User: The site here is on ribosome-binding factor A (RbfA), a bacterial protein that helps mature the small ribosomal subunit. It is chemically mixed: strands presenting R51, H58, N60, F62, H105 and I107, with acids such as E49, D109 and E114 nearby and loops rich in glycine and proline. A binder has to satisfy charge, polar backbone and small greasy patches together. The binder is a nanobody, and both chains are numbered sequentially.

Target, RbfA from an alphaproteobacterium: MARKTNAPGLPSQRQLRAGELIRHAVSDILAREDLRDPDLVGVIVTVGEVRCSPDLRHANIFVSPLGDDSEAGRGKLAEALNRAAGFLRGRLGREIDMKFTPQLHFIADKSYDEATAIDRLLADPRVRRDLDPE
Starting nanobody: QVQLVESGGGLVQAGGSLRLSCAASGFLVRKVWMYWYRQAPGKEREWVAAISSGGSDTEYADSVKGRFTISRDNAKNTVYLQMNSLKPEDTAVYYCYVLMRRDYWGQGTQVTVSA

Here is the predicted structure of the unmutated complex.
């Protein structure tokens, strides 16, 4: 079965709106805060998507470093941001008007979720030959 | 490819116990928060329990605290929901859920608690 499992549920409008609020706020926080983690010094963080759990208690924040398209660089950034997640959550709670400030979990990102899945399929050696039908 | 497959549901009398399993593939359960939700007929899907990526934090809806325990087995890449002291109002389809770039839900497993 394809990506959406057989469970009900696209994210609710509430989840989508919360994700957008958090994406904006976290982007602003990361742009202005002087984080001291050596793996974050001098790193410009691009915040891609933010996806909230249905109860809005958790937010997955997809991130990448500007100008570094390596998998290792994206992973290193995510790990560093997760070490700072408590601090960033504190800042986020001051920035947004939500009843409950979600816990933050940073995940290494690519530009597009579905494009990334398709790109991984296309890069698989077992699949690449089958993509030139003509 | 991410998949979640629940099992362990069934019919049980009030006061009884069941253990649900959620076998995950395409990702490691130890690296993400994992969740159980449930949906009773005619009701909205509601959160039941969550377990942190580190495994040290668990959270429960008030209606199940003290009766349900979420746990995981990293070697089997599986999350569990131990349900004790079951009540008829616990009757629902139970879903395993993970939040990553996309929402992923299992197919669900039916739990029916008879009076």

Reply: One caution: the structures and binding effects discussed here are all computed, and none has been measured. The starting nanobody is the first working design, and a swap is carried forward only if it is expected to help.

User: Then take the trial L99Y + R102K, both in CDR3. L99 packs against the target's R51, C52, S53 and N60, and its backbone hydrogen-bonds to N60. R102 forms a salt bridge with the target's E114. What happens?

Reply: The pair is expected to hurt, so the working design stays as it is. The model settles on no trustworthy pose, so there are no new contacts to read. Lysine keeps the positive charge, so the tyrosine's added polarity and bulk may be the problem, but the pair can't be separated.

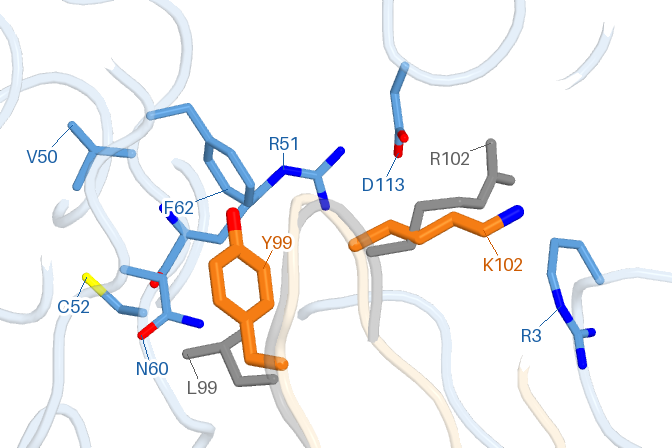
L99Y + R102K near the target's R51, C52, N60 and D113, with the variant laid onto the earlier design's pose; old side chains are gray, new ones orange and target residues blue. Here and below, any dashes link polar atoms that lie close in one sampled model; the text follows the consensus of the predictions, so the two can differ.

User: What about R102P + Y104L? R102 still has its salt bridge to E114, while Y104, late in CDR3, has no steady contact with the target.

Reply: This is also expected to hurt, and the working design is unchanged. Again the predicted placement is too uncertain to interpret. Proline can't carry the charge that pairs with E114, which may contribute, though the leucine came along with it.

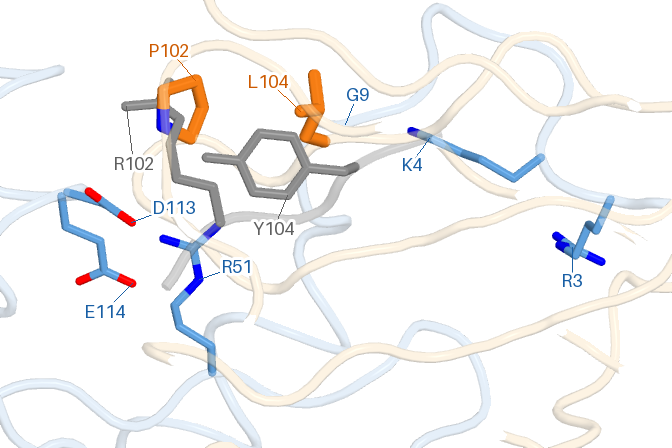
R102P + Y104L, with the target's R3, K4, G9, R51, D113 and E114.

User: Now a single swap, M100A. M100 is in the middle of CDR3 and only grazes the target's R51, N60 and F62.

Reply: Even so, M100A is expected to hurt, and it is not adopted. No reliable contacts can be listed for the alanine. A likely reason is size: alanine is too short to fill the space a longer side chain occupies.

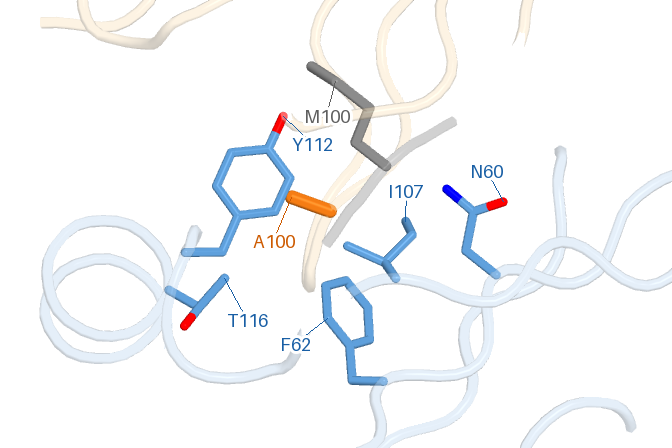
M100A, with the target's N60, F62, I107, Y112 and T116.

User: And L99H + R101Y? L99 has the packing and backbone bond already described. R101 makes salt bridges to the target's E49, D109 and D113, and also packs against F62.

Reply: Expected to hurt; the working design keeps both original residues. The computed pose can't be trusted, so the contacts offer no explanation. Tyrosine has no positive charge to offer those acids, which is a plausible cost, but histidine at 99 could matter as well.

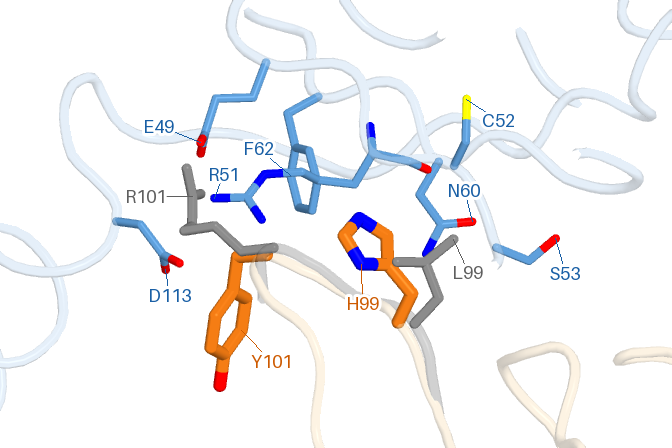
L99H + R101Y near the target's E49, R51, N60, F62 and D113, with the variant laid onto the earlier design's pose.

User: L99F + M100E changes the same stretch. L99 packs on the target's strand, and M100 grazes R51, N60 and F62.

Reply: This pair is expected neither to help nor to hurt, so it is not carried forward. F99 keeps all of leucine's contacts, including the backbone bond to N60, and adds packing on H58. E100 packs on F62, and the pose shifts. Phenylalanine is greasy like leucine, which probably lets it fill the same role.

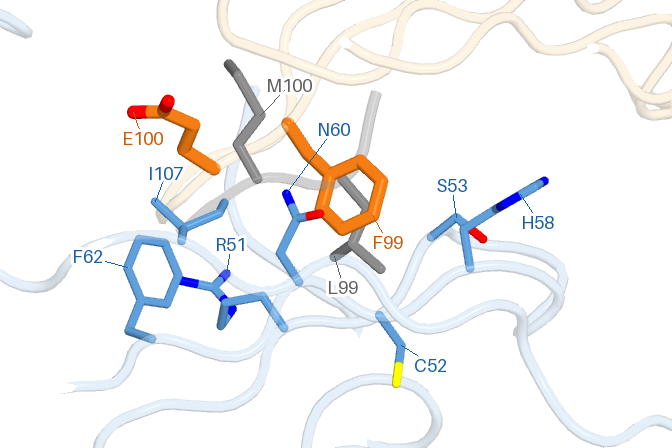
L99F + M100E, with the target's R51, C52, S53, H58, N60, F62 and I107.

User: Could Y104W do something useful by itself? Y104 still has no steady target contact.

Reply: It is expected to make little difference, and the working design keeps Y104. The tryptophan does gain packing on the target's P8. One added touch at the edge seems to be worth little here.

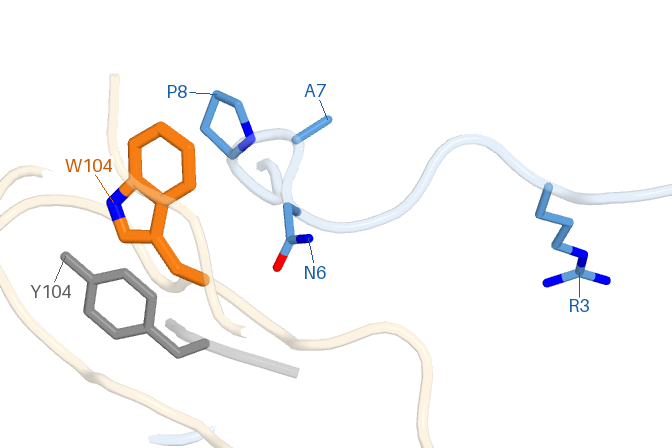
Y104W, with the target's R3, N6, A7 and P8.

User: Next, S53P + D103N. The binder's S53, in CDR2, has no steady contact. D103, in CDR3, hydrogen-bonds to the target's Q15.

Reply: This pair is expected to help, and both swaps enter the working design. P53 now packs on the target's H105. N103 keeps the bond to Q15, adds one to the backbone of L10, and packs on G9 while pairing with it backbone to backbone. The pose also shifts. Asparagine is polar but uncharged, which may suit this loop, though neither swap can claim the gain alone.

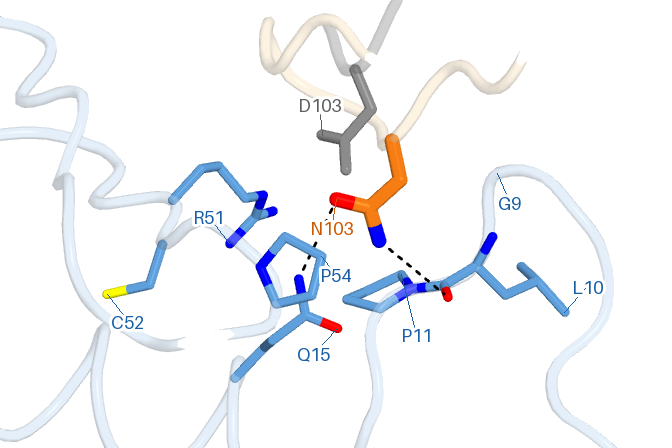
D103N, with the target's G9, L10, P11, Q15, R51, C52 and P54.

User: From that design, try K31Y + P53K. K31, in CDR1, lightly touches the target's H105, and P53 packs on the same histidine.

Reply: Expected to hurt, so K31 and P53 remain. The model gives no dependable pose, and the contacts can't say why. Replacing a compact, greasy proline with a long, charged lysine may be part of it.

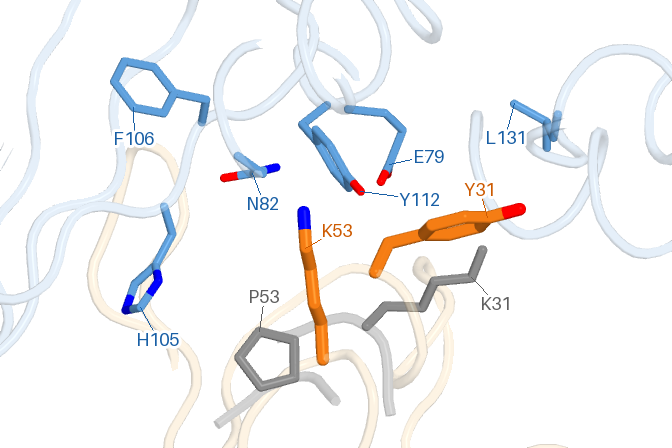
K31Y + P53K, with the target's E79, N82, H105, F106, Y112 and L131.

User: How about P53I + Y97D? P53 sits on H105, and Y97, at the start of CDR3, packs on the target's S53 and P54.

Reply: This one is expected to hurt badly, and the working design is untouched. There is no credible set of contacts for either new residue. Aspartate is small and charged, a poor replacement for an aromatic ring against proline, but isoleucine's share of the loss is unknown.

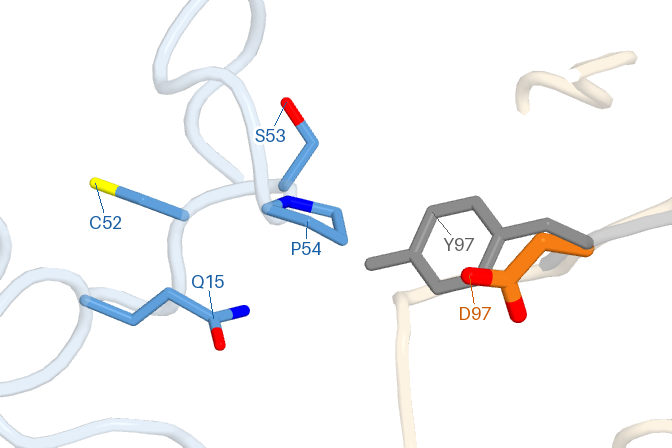
Y97D near the target's Q15, C52, S53 and P54, with the variant laid onto the earlier design's pose.

User: Now V32W alone. V32 is in CDR1 and has no steady contact with the target.

Reply: V32W is expected to help, and W32 joins the working design. After a shift in pose, the tryptophan packs on the target's I107. The likely reason is simple: a large aromatic side chain reaches a greasy residue that valine left uncovered.

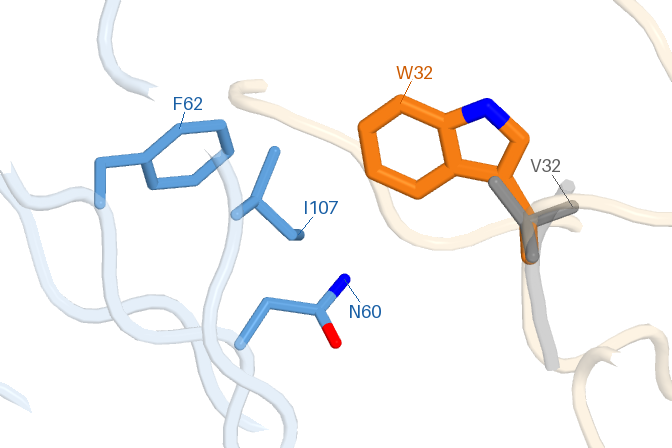
V32W, with the target's N60, F62 and I107.

User: Would a smaller ring do there? The trial is W32Y + Y97I, with W32 packing on I107 and Y97 on P54.

Reply: The pair is expected to hurt badly, so W32 and Y97 stay. Y32 makes only glancing contact with the target's F62, I107, D113 and T116, and I97 has no steady contact. The pose shifts: W33 gains contacts with N82, F106 and I107 but leaves H58, while Y35 loses its packing on S53 and its hydrogen bond to H58. Losing aromatic surface at both positions may explain this, without showing which loss matters more.

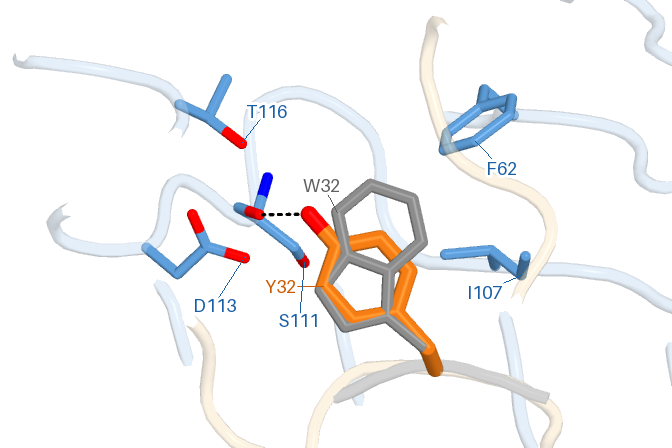
W32Y, with the target's F62, I107, S111, D113 and T116, and the old binder laid onto the new pose.

User: W33 seems worth testing directly. W33H replaces a CDR1 tryptophan that packs on the target's H58 and H105.

Reply: W33H is expected to hurt and is not kept. H33 still packs on H105 but no longer on H58, and neighbouring Y35 loses its hydrogen bond to H58. R101 regains a salt bridge to D113, which doesn't appear to compensate. Histidine's smaller ring probably covers too little.

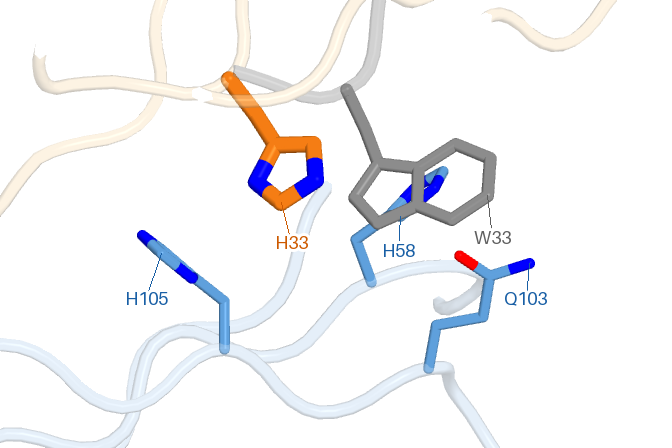
W33H, with the target's H58, Q103 and H105.

User: And W33Q + R102I? W33 covers H58 and H105. R102 no longer has a steady target contact in the working design.

Reply: Expected to hurt, so both residues stay. Q33 hydrogen-bonds to H58, but Y35 loses its own bond there. I102 packs on the target's P8, L10 and L121, with a backbone bond to E114, and Y104 now touches P8. The new greasy contacts apparently don't make up for the rest; lost aromatic surface at 33 is one plausible cause.

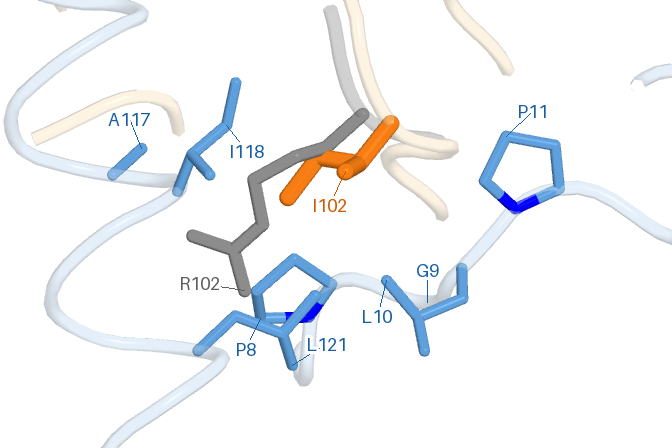
R102I, with the target's P8, G9, L10, P11, A117, I118 and L121, and the old binder laid onto the new pose.

User: Can CDR3 be trimmed with Y97V + L99A? Y97 packs on P54. L99 packs on R51, C52 and S53, with its backbone bonded to N60.

Reply: That is expected to hurt badly, and neither swap is adopted. The prediction loses any convincing pose. Both new side chains are much smaller, so a loss of packing surface is the natural inference, though it can't be divided between them.

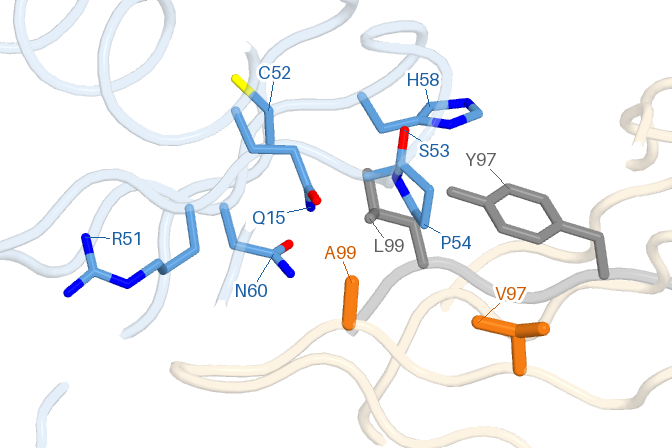
Y97V + L99A, with the target's Q15, R51, C52, S53, P54, H58 and N60.

User: What about M100I, a milder change than alanine? M100 still only brushes R51, N60 and F62.

Reply: It is expected to leave binding about the same, so M100 stays. I100 forms a backbone hydrogen bond to the target's N60, and W32 packs on N60 after a shift in pose. Isoleucine is greasy and much larger than alanine, which may be why it is tolerated.

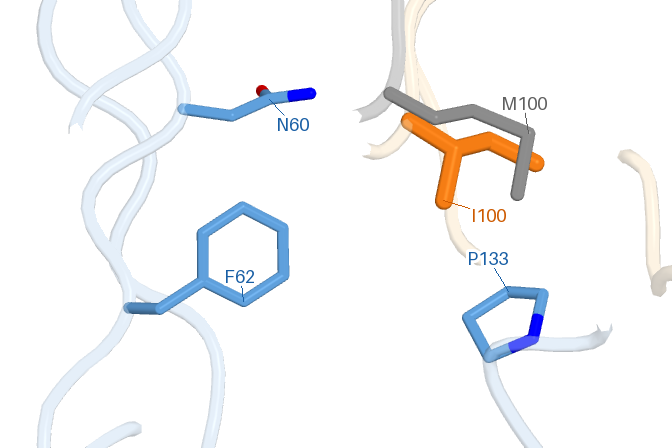
M100I, with the target's N60, F62 and P133.

User: Now Y35M + R102N. Y35, in CDR1, packs on the target's S53 and H58 and hydrogen-bonds to H58. R102 has no steady contact.

Reply: This pair is expected to help by a large margin, and both swaps are carried forward. M35 keeps the packing on S53 and H58 but gives up the hydrogen bond. N102 packs on G9. With the shifted pose, Y37 reaches D55, Y97 regains S53, and M100's backbone bonds to N60. A small, uncharged residue may suit the glycine loop better than arginine, but the two swaps were never tested apart.

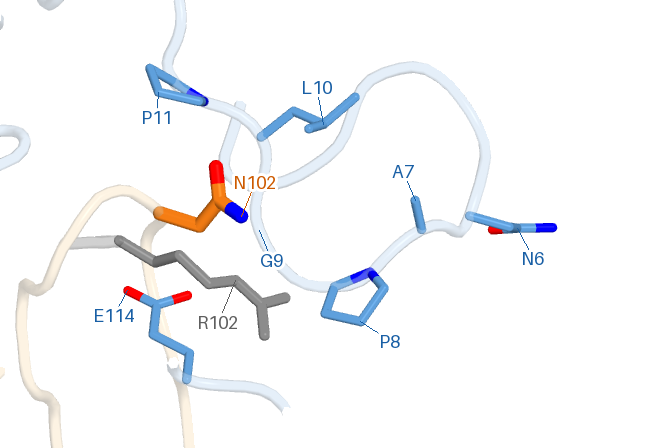
R102N, with the target's N6, A7, P8, G9, L10, P11 and E114.

User: So which design comes out best overall?

Reply: The one just reached. It carries V32W, Y35M, S53P, R102N and D103N, and is expected to bind far better than the start.

Best design: QVQLVESGGGLVQAGGSLRLSCAASGFLVRKWWMMWYRQAPGKEREWVAAISPGGSDTEYADSVKGRFTISRDNAKNTVYLQMNSLKPEDTAVYYCYVLMRNNYWGQGTQVTVSA

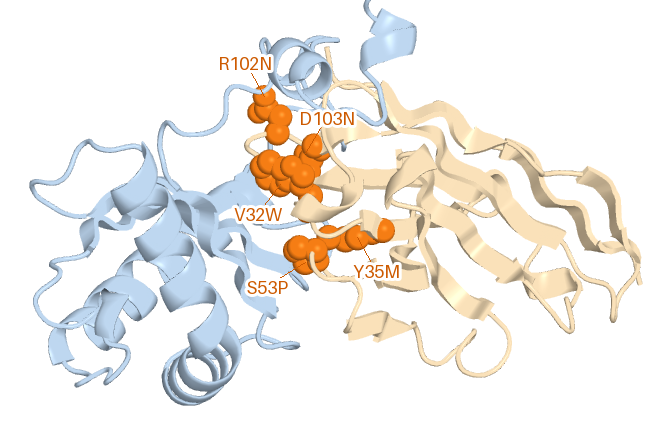
The whole final complex, with the target pale blue, the binder pale orange, and the side chains that differ from the start as orange spheres.

User: What does this target want from a binder, then?

Reply: The predictions favor broad aromatic cover from CDR1. W32 sits on I107, and W33 lies across H58, Q103 and H105. The evidence is cleanest here, because V32W helped alone and W33H hurt alone. At 35, methionine is favored, but only as tested together with R102N.

In CDR3, the predictions favor keeping Y97 against S53 and P54: aspartate, isoleucine and valine each appeared in a pair expected to hurt badly. Position 99 seems to want a large, greasy side chain. Leucine works and phenylalanine looks tolerable, while tyrosine, histidine and alanine all came in losing pairs. Position 100 needs some bulk, since alanine alone hurt and isoleucine alone did not. R101 is best left as arginine, facing E49 and D109, though its one replacement was tested alongside L99H.

Near the G9 and L10 loop, asparagine at 102 and 103 is favored, each with a partner swap sharing the credit. P53 against H105 carries the same doubt; lysine and isoleucine there appeared only in losing pairs.

What to avoid, then, is shrinking the aromatic and greasy residues at the center, or removing the positive charge that faces the acids. Extra contacts at the edge, such as W104 on P8, are not expected to add much.